# Side-chain replacements in a nanobody against a bacterial helix-turn-helix protein

The site on this bacterial helix-turn-helix domain-containing protein mixes nonpolar and charged residues across helices, loops and a strand. A binder must cover the nonpolar surface without burying polar groups that have no partner. All structures and binding outcomes described here come from computation, not from measurement.

Target sequence: MRADLMIALEKQMKAQGLTQTAAAKVLGVSQSRVSDIVRGKAENFSLDMLVTFAARMGKPARIVLSP

Starting nanobody (VHH), numbered sequentially along its chain: QVQLQESGGGLVAAGGSLRLSCAASGNISGIRITGWYRQAPGKERELVASILSSGSIKYADSVKGRFTISRDNAKNTVYLAMASLKPEDTAVYYCAALRITYSSGGRPPLTLDQYWGQGTQVTVSS

This is the structural model for those sequences.
Amino acid sequence: MRADLMIALEKQMKAQGLTQTAAAKVLGVSQSRVSDIVRGKAENFSLDMLVTFAARMGKPARIVLSP
Amino acid sequence: QVQLQESGGGLVAAGGSLRLSCAASGNISGIRITGWYRQAPGKERELVASILSSGSIKYADSVKGRFTISRDNAKNTVYLAMASLKPEDTAVYYCAALRITYSSGGRPPLTLDQYWGQGTQVTVSS
Repeated sequence: MRADLMIALEKQMKAQGLTQTAAAKVLGVSQSRVSDIVRGKAENFSLDMLVTFAARMGKPARIVLSP
Repeated sequence: QVQLQESGGGLVAAGGSLRLSCAASGNISGIRITGWYRQAPGKERELVASILSSGSIKYADSVKGRFTISRDNAKNTVYLAMASLKPEDTAVYYCAALRITYSSGGRPPLTLDQYWGQGTQVTVSS
């Protein structure tokens, strides 16, 4: 699951048009951490970290009040 | 396919306490993280606290020591206990959950769905 989440995070960064610097701000991490995600350095991340990052990248596409 | 319902908001004097509840229903299998967010007028939404299915907890620096997130798995409910409330805590508080499931298509074969509640107003008077 970790490697798959890292791929999904990179896809979301691209879909949102984020540079690695902008993505670092969204995730609350250093740019080197974002580079590790993009390069697939799964050993540097726990599953809990990656789930947290996915939540921070999440779009409000499923807001019940505003479909 | 997940419904989130917040409750427990209201008007409270500075220094007071409230407890918010977020009840989840529907297809809740695969929820990996549930969080509380808040949005004050004219400001961006910010994370307040989150709890992962593993039990791991994170707080925003502005609420550490004052707010406590917890989960009751039997009721599928996540709570935010707010103490020592300040006027700057005034906001609409939203519950959000991220569901992660494997799908048969795509690269990666994951589906990530984020669900939001309707929000509950918290107003702290000075």

Initially, binder Arg32, Ile33, Leu52, Leu98 and Ile100 cover a helical patch formed by target Val51, Ala54 and Ala55. Binder Ser54 and Tyr102 hydrogen-bond to target Asp48 and Asp4, respectively. Each design makes replacements in the current lead, the best nanobody up to that point.

## 1. L98F/P108R/Q114N

In the presence of L98F/P108R/Q114N, predicted binding is greatly diminished. In the current lead, binder Leu98 contacts target Ala54 and Ala55, Pro108 meets target Asp4, Ile7 and Ala8, and Gln114 meets target Gly58. The variant has no reliable pose to show which change matters, and the starting nanobody is retained.

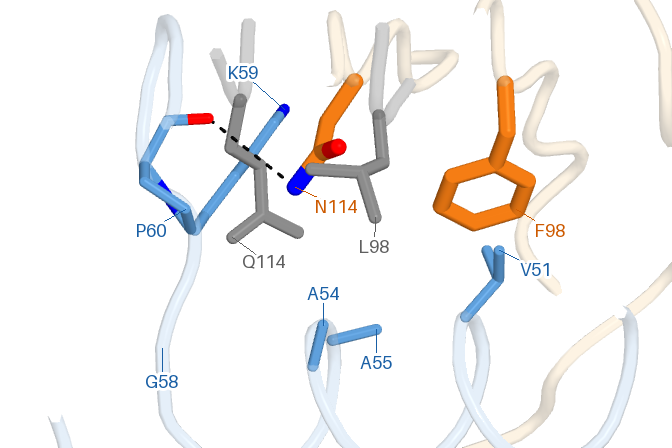
Q114N and L98F, with old side chains gray and new ones orange, appear beside target Ala54, Ala55 and Gly58 in blue. Only one of the repeated predictions is pictured each time, with dashes for its possible hydrogen bonds; a bond that most other predictions lack is treated as absent in the text.

## 2. I100L/R107K

Following I100L/R107K, the nanobody is predicted to bind more weakly. Binder Ile100 rests on target Val51, and Arg107 makes a backbone hydrogen bond with target Lys11. Both replacements preserve chemical class, yet placement becomes uncertain, suggesting that shape matters. Neither is kept.

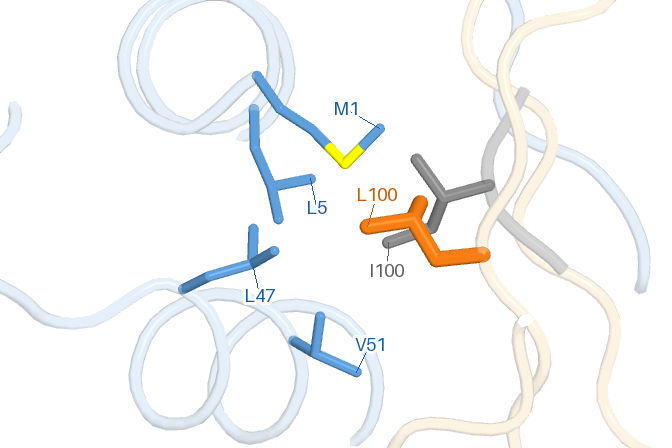
I100L is shown with target Met1, Leu5, Leu47 and Val51.

## 3. L52S/D113E/Y115L

The modelled interface for L52S/D113E/Y115L is likely worse than that of the current lead, which stands. Of these binder residues, only Leu52 has steady contacts, with target Asp48 and Val51. Serine probably covers that surface poorly, although no dependable pose confirms this.

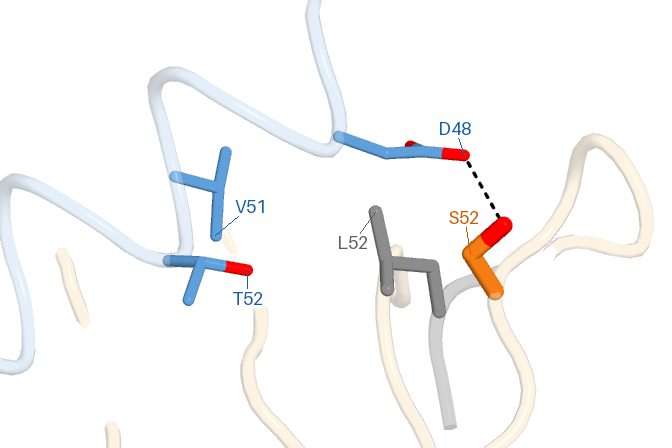
L52S is shown with target Asp48, Val51 and Thr52.

## 4. P108R/P109I/L112I

With P108R/P109I/L112I, predicted binding is greatly enhanced, and this design becomes the current lead. The pose shifts. Binder Arg108 exchanges proline's helix contacts for a salt bridge with target Asp4, plus packing and a main-chain hydrogen bond with target Leu65. Binder Ile109 grazes target Ile63 and Val64. Where binder Leu112 made only marginal contact, Ile112 lies against target Ala61 and pairs with its backbone.

Binder Ile100 gains target Leu5, while the contacts of binder Leu52, Arg107 and Trp116 with target Val51, Lys11 and Pro60, respectively, disappear. Proline lacks a backbone NH, so removing two plausibly frees CDR3 to pair with the target strand, though no replacement is isolated.

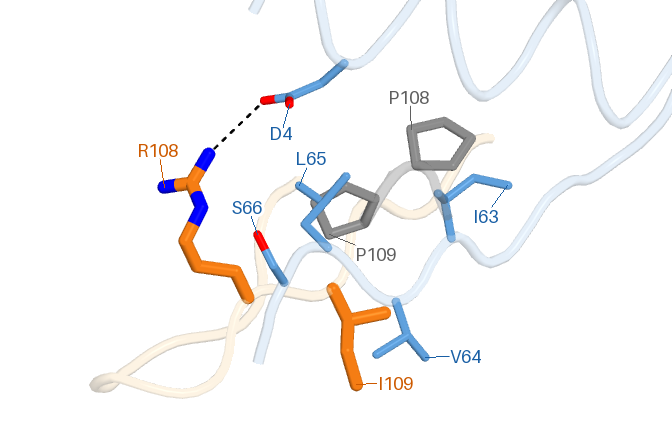
P108R and P109I are shown near target Asp4, Ile63, Val64 and Leu65, with the old binder superimposed on the new pose.

## 5. L98N/R108K/I109A

Following L98N/R108K/I109A, expected binding is much weaker, and the design is dropped. No pose is reliable. Asparagine would put a polar amide where binder Leu98 covers target Ala54 and Ala55, lysine may not reproduce arginine's bridge to target Asp4, and alanine offers the strand less surface.

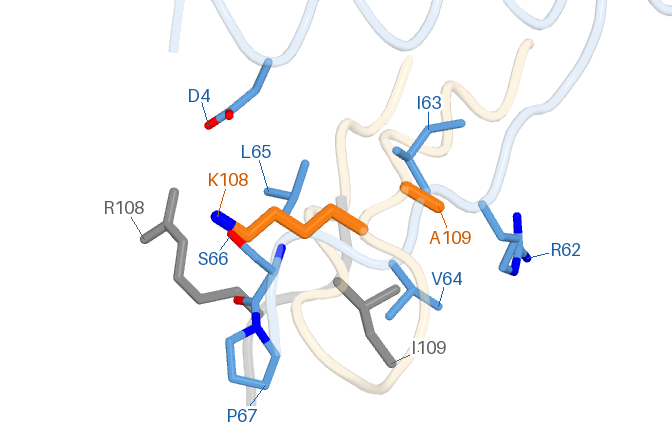
R108K and I109A are overlaid on the earlier pose near target Asp4, Val64 and Leu65.

## 6. R108H/L110W

The computed interface for R108H/L110W is likely far worse, so the current lead stays. Mostly neutral histidine is a poor salt-bridge partner for target Asp4. Binder Leu110 contacts target Asp4 and Leu5 and pairs with the backbone of target Ile63. Tryptophan may crowd this space, but its placement is unresolved.

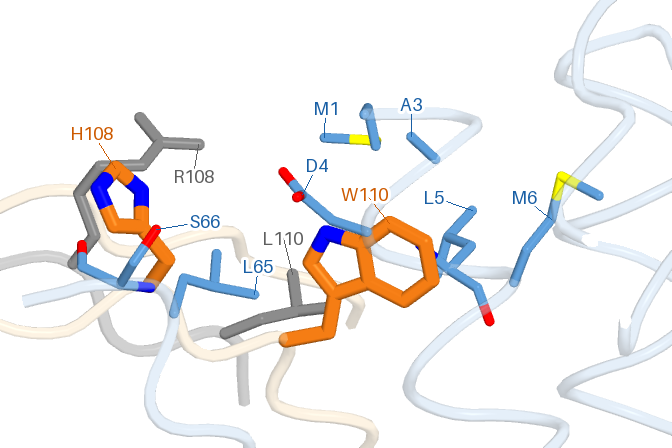
L110W and R108H are overlaid on the earlier pose near target Asp4, Leu5 and Leu65.

## 7. S54N/R108S/I109P

In the presence of S54N/R108S/I109P, predicted binding falls sharply, and nothing is retained. The replacements alter the hydrogen-bond partner of target Asp48, remove the charge facing target Asp4 and restore a proline beside the strand. Without a credible pose, any could be responsible.

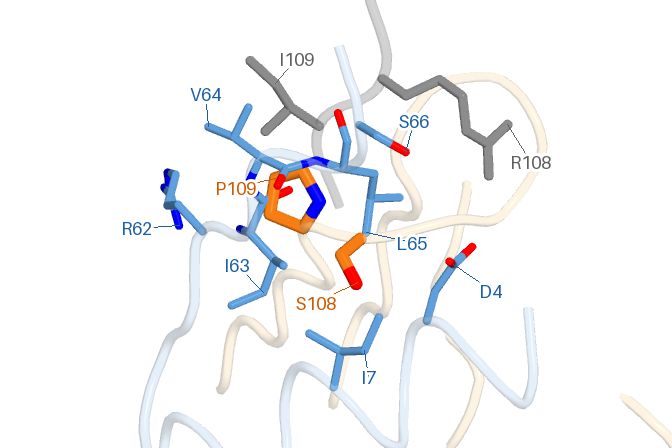
R108S and I109P are overlaid on the earlier pose near target Asp4, Val64 and Leu65.

## 8. L98Q/I100V/R107V

Following L98Q/I100V/R107V, modelled binding is much weaker, and the design is discarded. Binder Leu98 covers target Ala54 and Ala55, Ile100 covers target Met1 and Leu5, and Arg107 lacks a steady partner. Poorer nonpolar packing is a plausible cause, although the new geometry is uncertain.

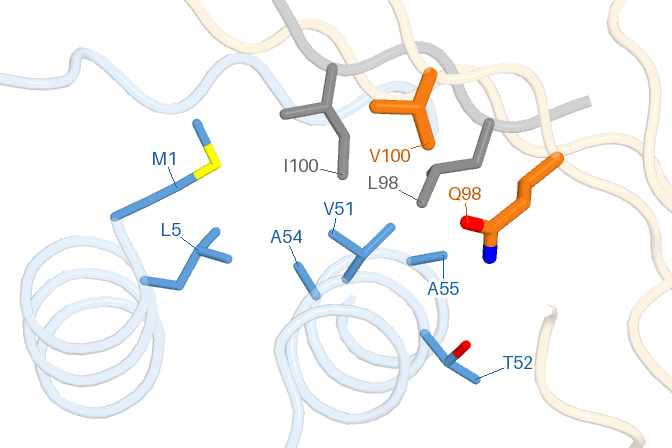
L98Q and I100V are shown with target Met1, Leu5, Ala54 and Ala55.

## 9. R108K/L110Q/D113K

The predicted interface for R108K/L110Q/D113K is likely far worse than that of the current lead, which remains. Binder Asp113 forms a salt bridge with target Arg62, which lysine would repel. Glutamine adds polarity beside target Leu5, and target Asp4 loses its arginine partner. No settled pose distinguishes these explanations.

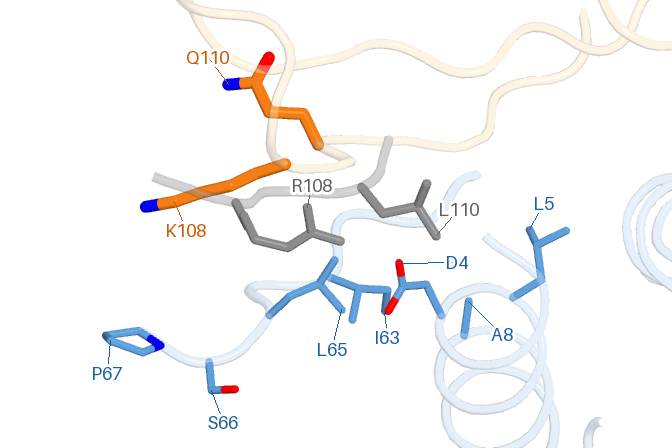
L110Q and R108K are overlaid on the earlier pose near target Asp4, Leu5 and Leu65.

## 10. L98W/R107Y/D113F

With L98W/R107Y/D113F, computed binding is greatly diminished, and the design is rejected. The complex is poorly defined. Tryptophan may be too bulky against target Ala54 and Ala55, while phenylalanine cannot maintain the salt bridge to target Arg62.

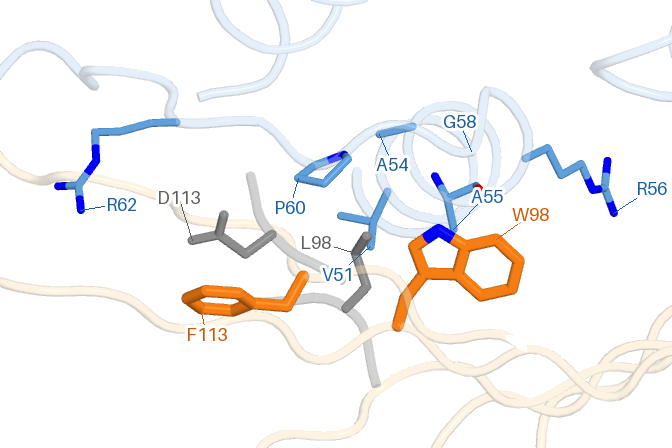
L98W and D113F are shown with target Ala54, Ala55 and Arg62.

## 11. T34V/K58Q/Q114N

Following T34V/K58Q/Q114N, the nanobody is predicted to bind more strongly and becomes the current lead. Binder Lys58 sits near the positive target Arg56, so neutral glutamine probably relieves repulsion. Binder Gln114 only skims the surface, whereas the shorter Asn114 lies against target Gly58 and hydrogen-bonds to the backbone of target Lys59. Binder Leu98 also gains target Val51. Binder position 34 has no steady contact before or after, and the individual contributions are unresolved.

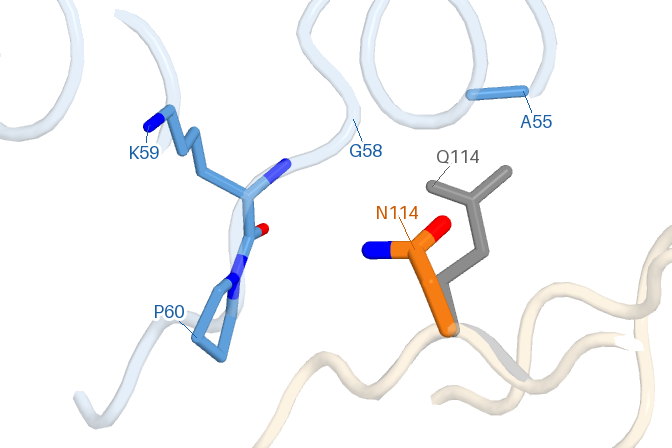
Q114N is shown with target Gly58, Lys59 and Pro60.

## 12. I109T/I112M

The modelled interface for I109T/I112M is likely worse, and neither replacement is kept. Binder Thr109 now contacts target Arg62, and Met112 preserves both interactions with target Ala61. Binder Leu98 loses target Val51, but other contacts form, so the contacts do not clearly explain the decline.

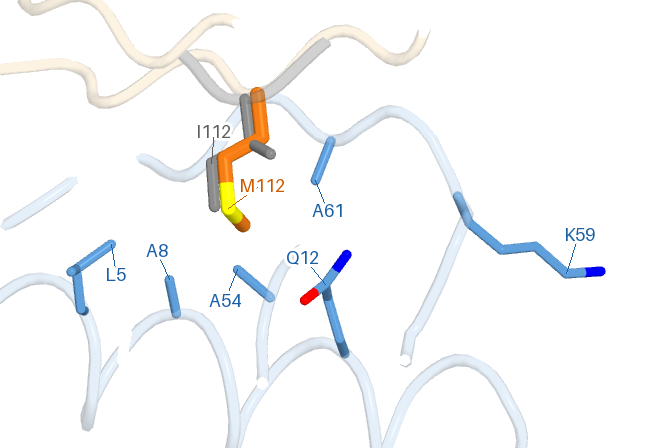
I112M is shown with target Leu5, Ala8 and Ala61.

## 13. R107E/R108Y/D113M

In the presence of R107E/R108Y/D113M, predicted binding drops steeply, leaving the current lead unchanged. Binder Arg107 and Arg108 lie against target Val64 and Leu65, while Asp113 now only brushes target Pro60. Losing both arginines may disfavor the loop near acidic target Asp4, though no trustworthy pose emerges.

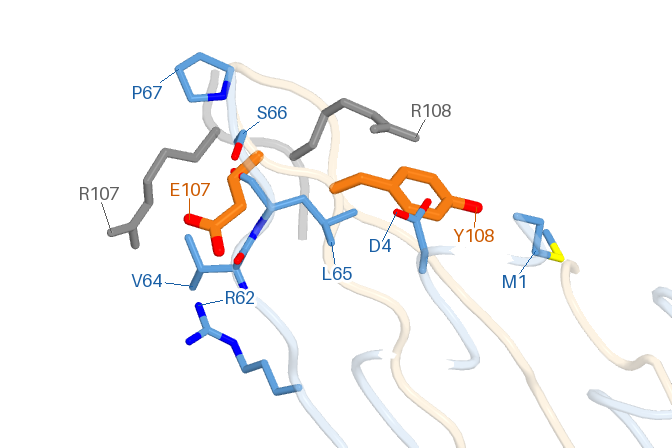
R108Y and R107E are overlaid on the earlier pose near target Asp4, Val64 and Leu65.

## 14. I33Y/L98V

Following I33Y/L98V, expected binding is stronger, and this design becomes the current lead. Both binder positions keep target Ala55 and release target Val51, and position 98 also releases target Ala54. Binder Leu52 and Ile100 take up target Val51, and binder Ile112 reaches target Leu5. Enlarging one side chain while shrinking another may let the surrounding residues seat better, but neither can be credited alone.

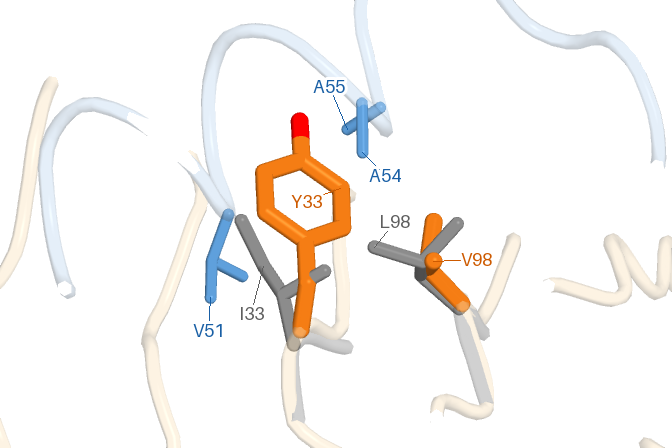
L98V and I33Y are shown with target Val51, Ala54 and Ala55.

## 15. L52F/I112T

The computed interface for L52F/I112T is likely far worse, and the design is set aside. Binder Phe52 retains target Asp48 and Val51. Binder Thr112 adds a hydrogen bond to the backbone of target Ala61 but loses isoleucine's packing against target Leu5 and Ala61. Binder Ile100 also loses target Val51, and Asn114 its bond to target Lys59. New contacts, including a hydrogen bond from binder Ser56 to target Asp48, apparently fail to compensate.

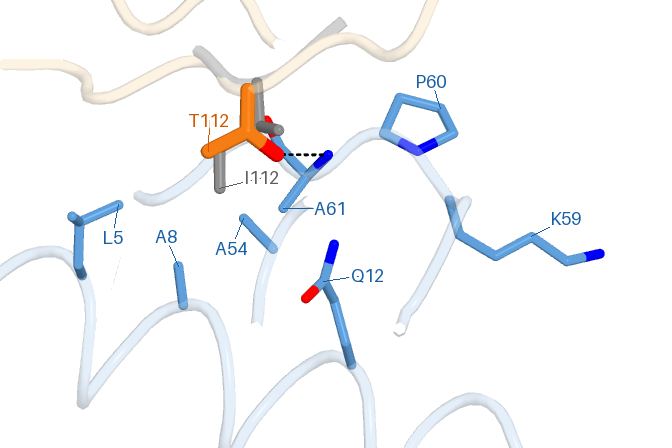
I112T is shown with target Leu5, Ala8 and Ala61.

## 16. L52P/R107L/N114A

With L52P/R107L/N114A, predicted binding is greatly diminished, and the current lead holds. Placement is unreliable. Proline may distort CDR2 beside target Asp48 and Val51, leucine changes the partner of target Val64, and alanine lacks a side-chain amide for the backbone of target Lys59.

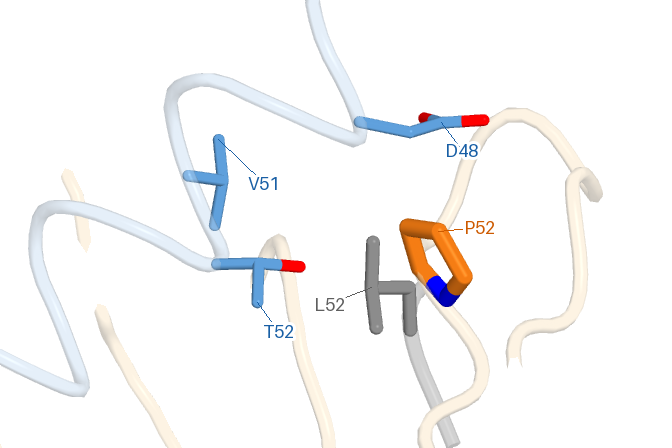
L52P is shown with target Asp48, Val51 and Thr52.

## 17. L52G/S54P

Following L52G/S54P, modelled binding is much weaker, and the pair is dropped. Glycine removes the side chain covering target Asp48 and Val51, and proline removes the hydroxyl available to that aspartate. No convincing pose remains, suggesting that CDR2 helps anchor the complex.

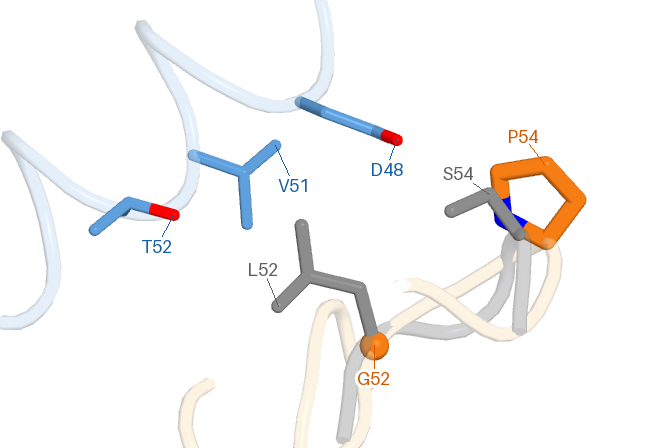
L52G and S54P are overlaid on the earlier pose near target Asp48, Val51 and Thr52.

## 18. Y33F/R108G

The predicted interface for Y33F/R108G is likely worse than that of the current lead, which is retained. Binder Phe33 still contacts target Ala55. Binder Gly108 keeps the main-chain bond to target Leu65 but loses arginine's packing there and its salt bridge to target Asp4. That loss is the more evident explanation, although tyrosine's missing hydroxyl may contribute.

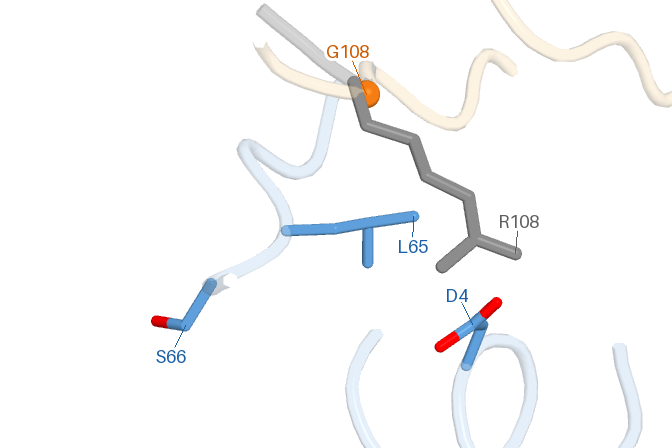
R108G is shown with target Asp4, Leu65 and Ser66.

## 19. Y33I/Y102H

In the presence of Y33I/Y102H, predicted binding is diminished, and the design is not adopted. Binder Ile33 keeps target Ala55 and regains target Val51. Binder His102 preserves the contacts with target Met1 and Asp4, including the hydrogen bond, but no longer reaches target Leu65. Binder Arg32 also loses target Met1. Either smaller side chain could account for the decline.

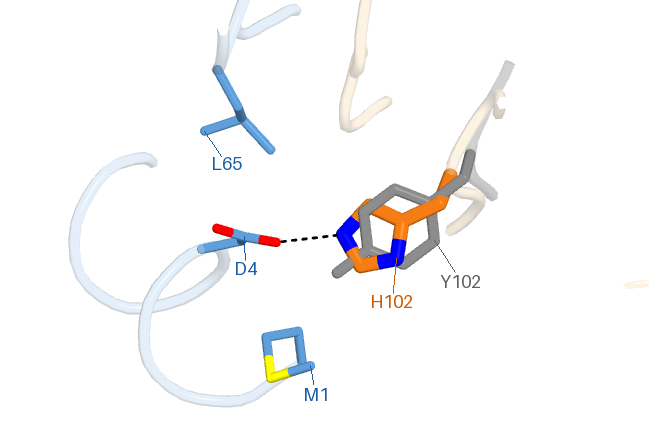
Y102H is shown with target Met1, Asp4 and Leu65.

## The resulting nanobody and the target's preferences

Design 14 is the best overall, with far better predicted binding than the start and a confidently modelled interface. It carries I33Y/T34V/K58Q/L98V/P108R/P109I/L112I/Q114N.

Final sequence: QVQLQESGGGLVAAGGSLRLSCAASGNISGIRYVGWYRQAPGKERELVASILSSGSIQYADSVKGRFTISRDNAKNTVYLAMASLKPEDTAVYYCAAVRITYSSGGRRILTIDNYWGQGTQVTVSS

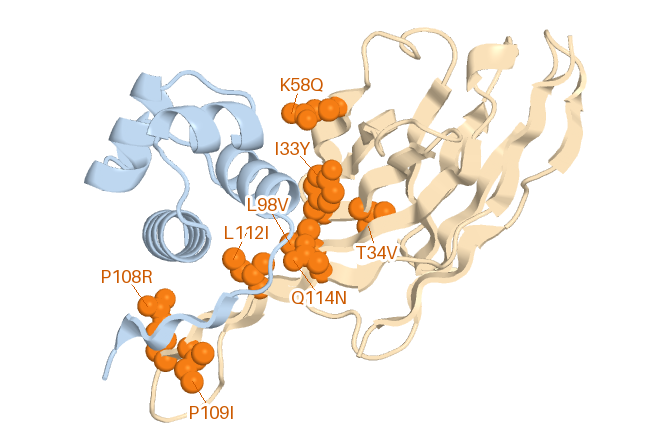
The final complex shows the target in pale blue and the binder in pale orange, with side chains that differ from the start as orange spheres.

The predictions favor a CDR3 whose backbone at positions 108, 110 and 112 pairs with target Leu65, Ile63 and Ala61. Binder Arg108 and Tyr102 supply a positive charge and a hydrogen bond to target Asp4, while aliphatic Ile100, Leu110 and Ile112 surround target Leu5. Binder Leu52, Tyr33 and Val98 cover the helical patch at target Val51 and Ala55. Short polar binder residues, Ser54 and Asn114, engage target Asp48 and the backbone of target Lys59, and neutral binder Gln58 appears to suit the vicinity of target Arg56.

Because the replacements come in groups, each positional preference is an inference. The predictions disfavor designs with proline in CDR2 or the strand-pairing segment, polar or bulky aromatic residues at binder positions 98 and 110, or the loss of binder Leu52, Arg108 or Ile112 once that strand pairing is established.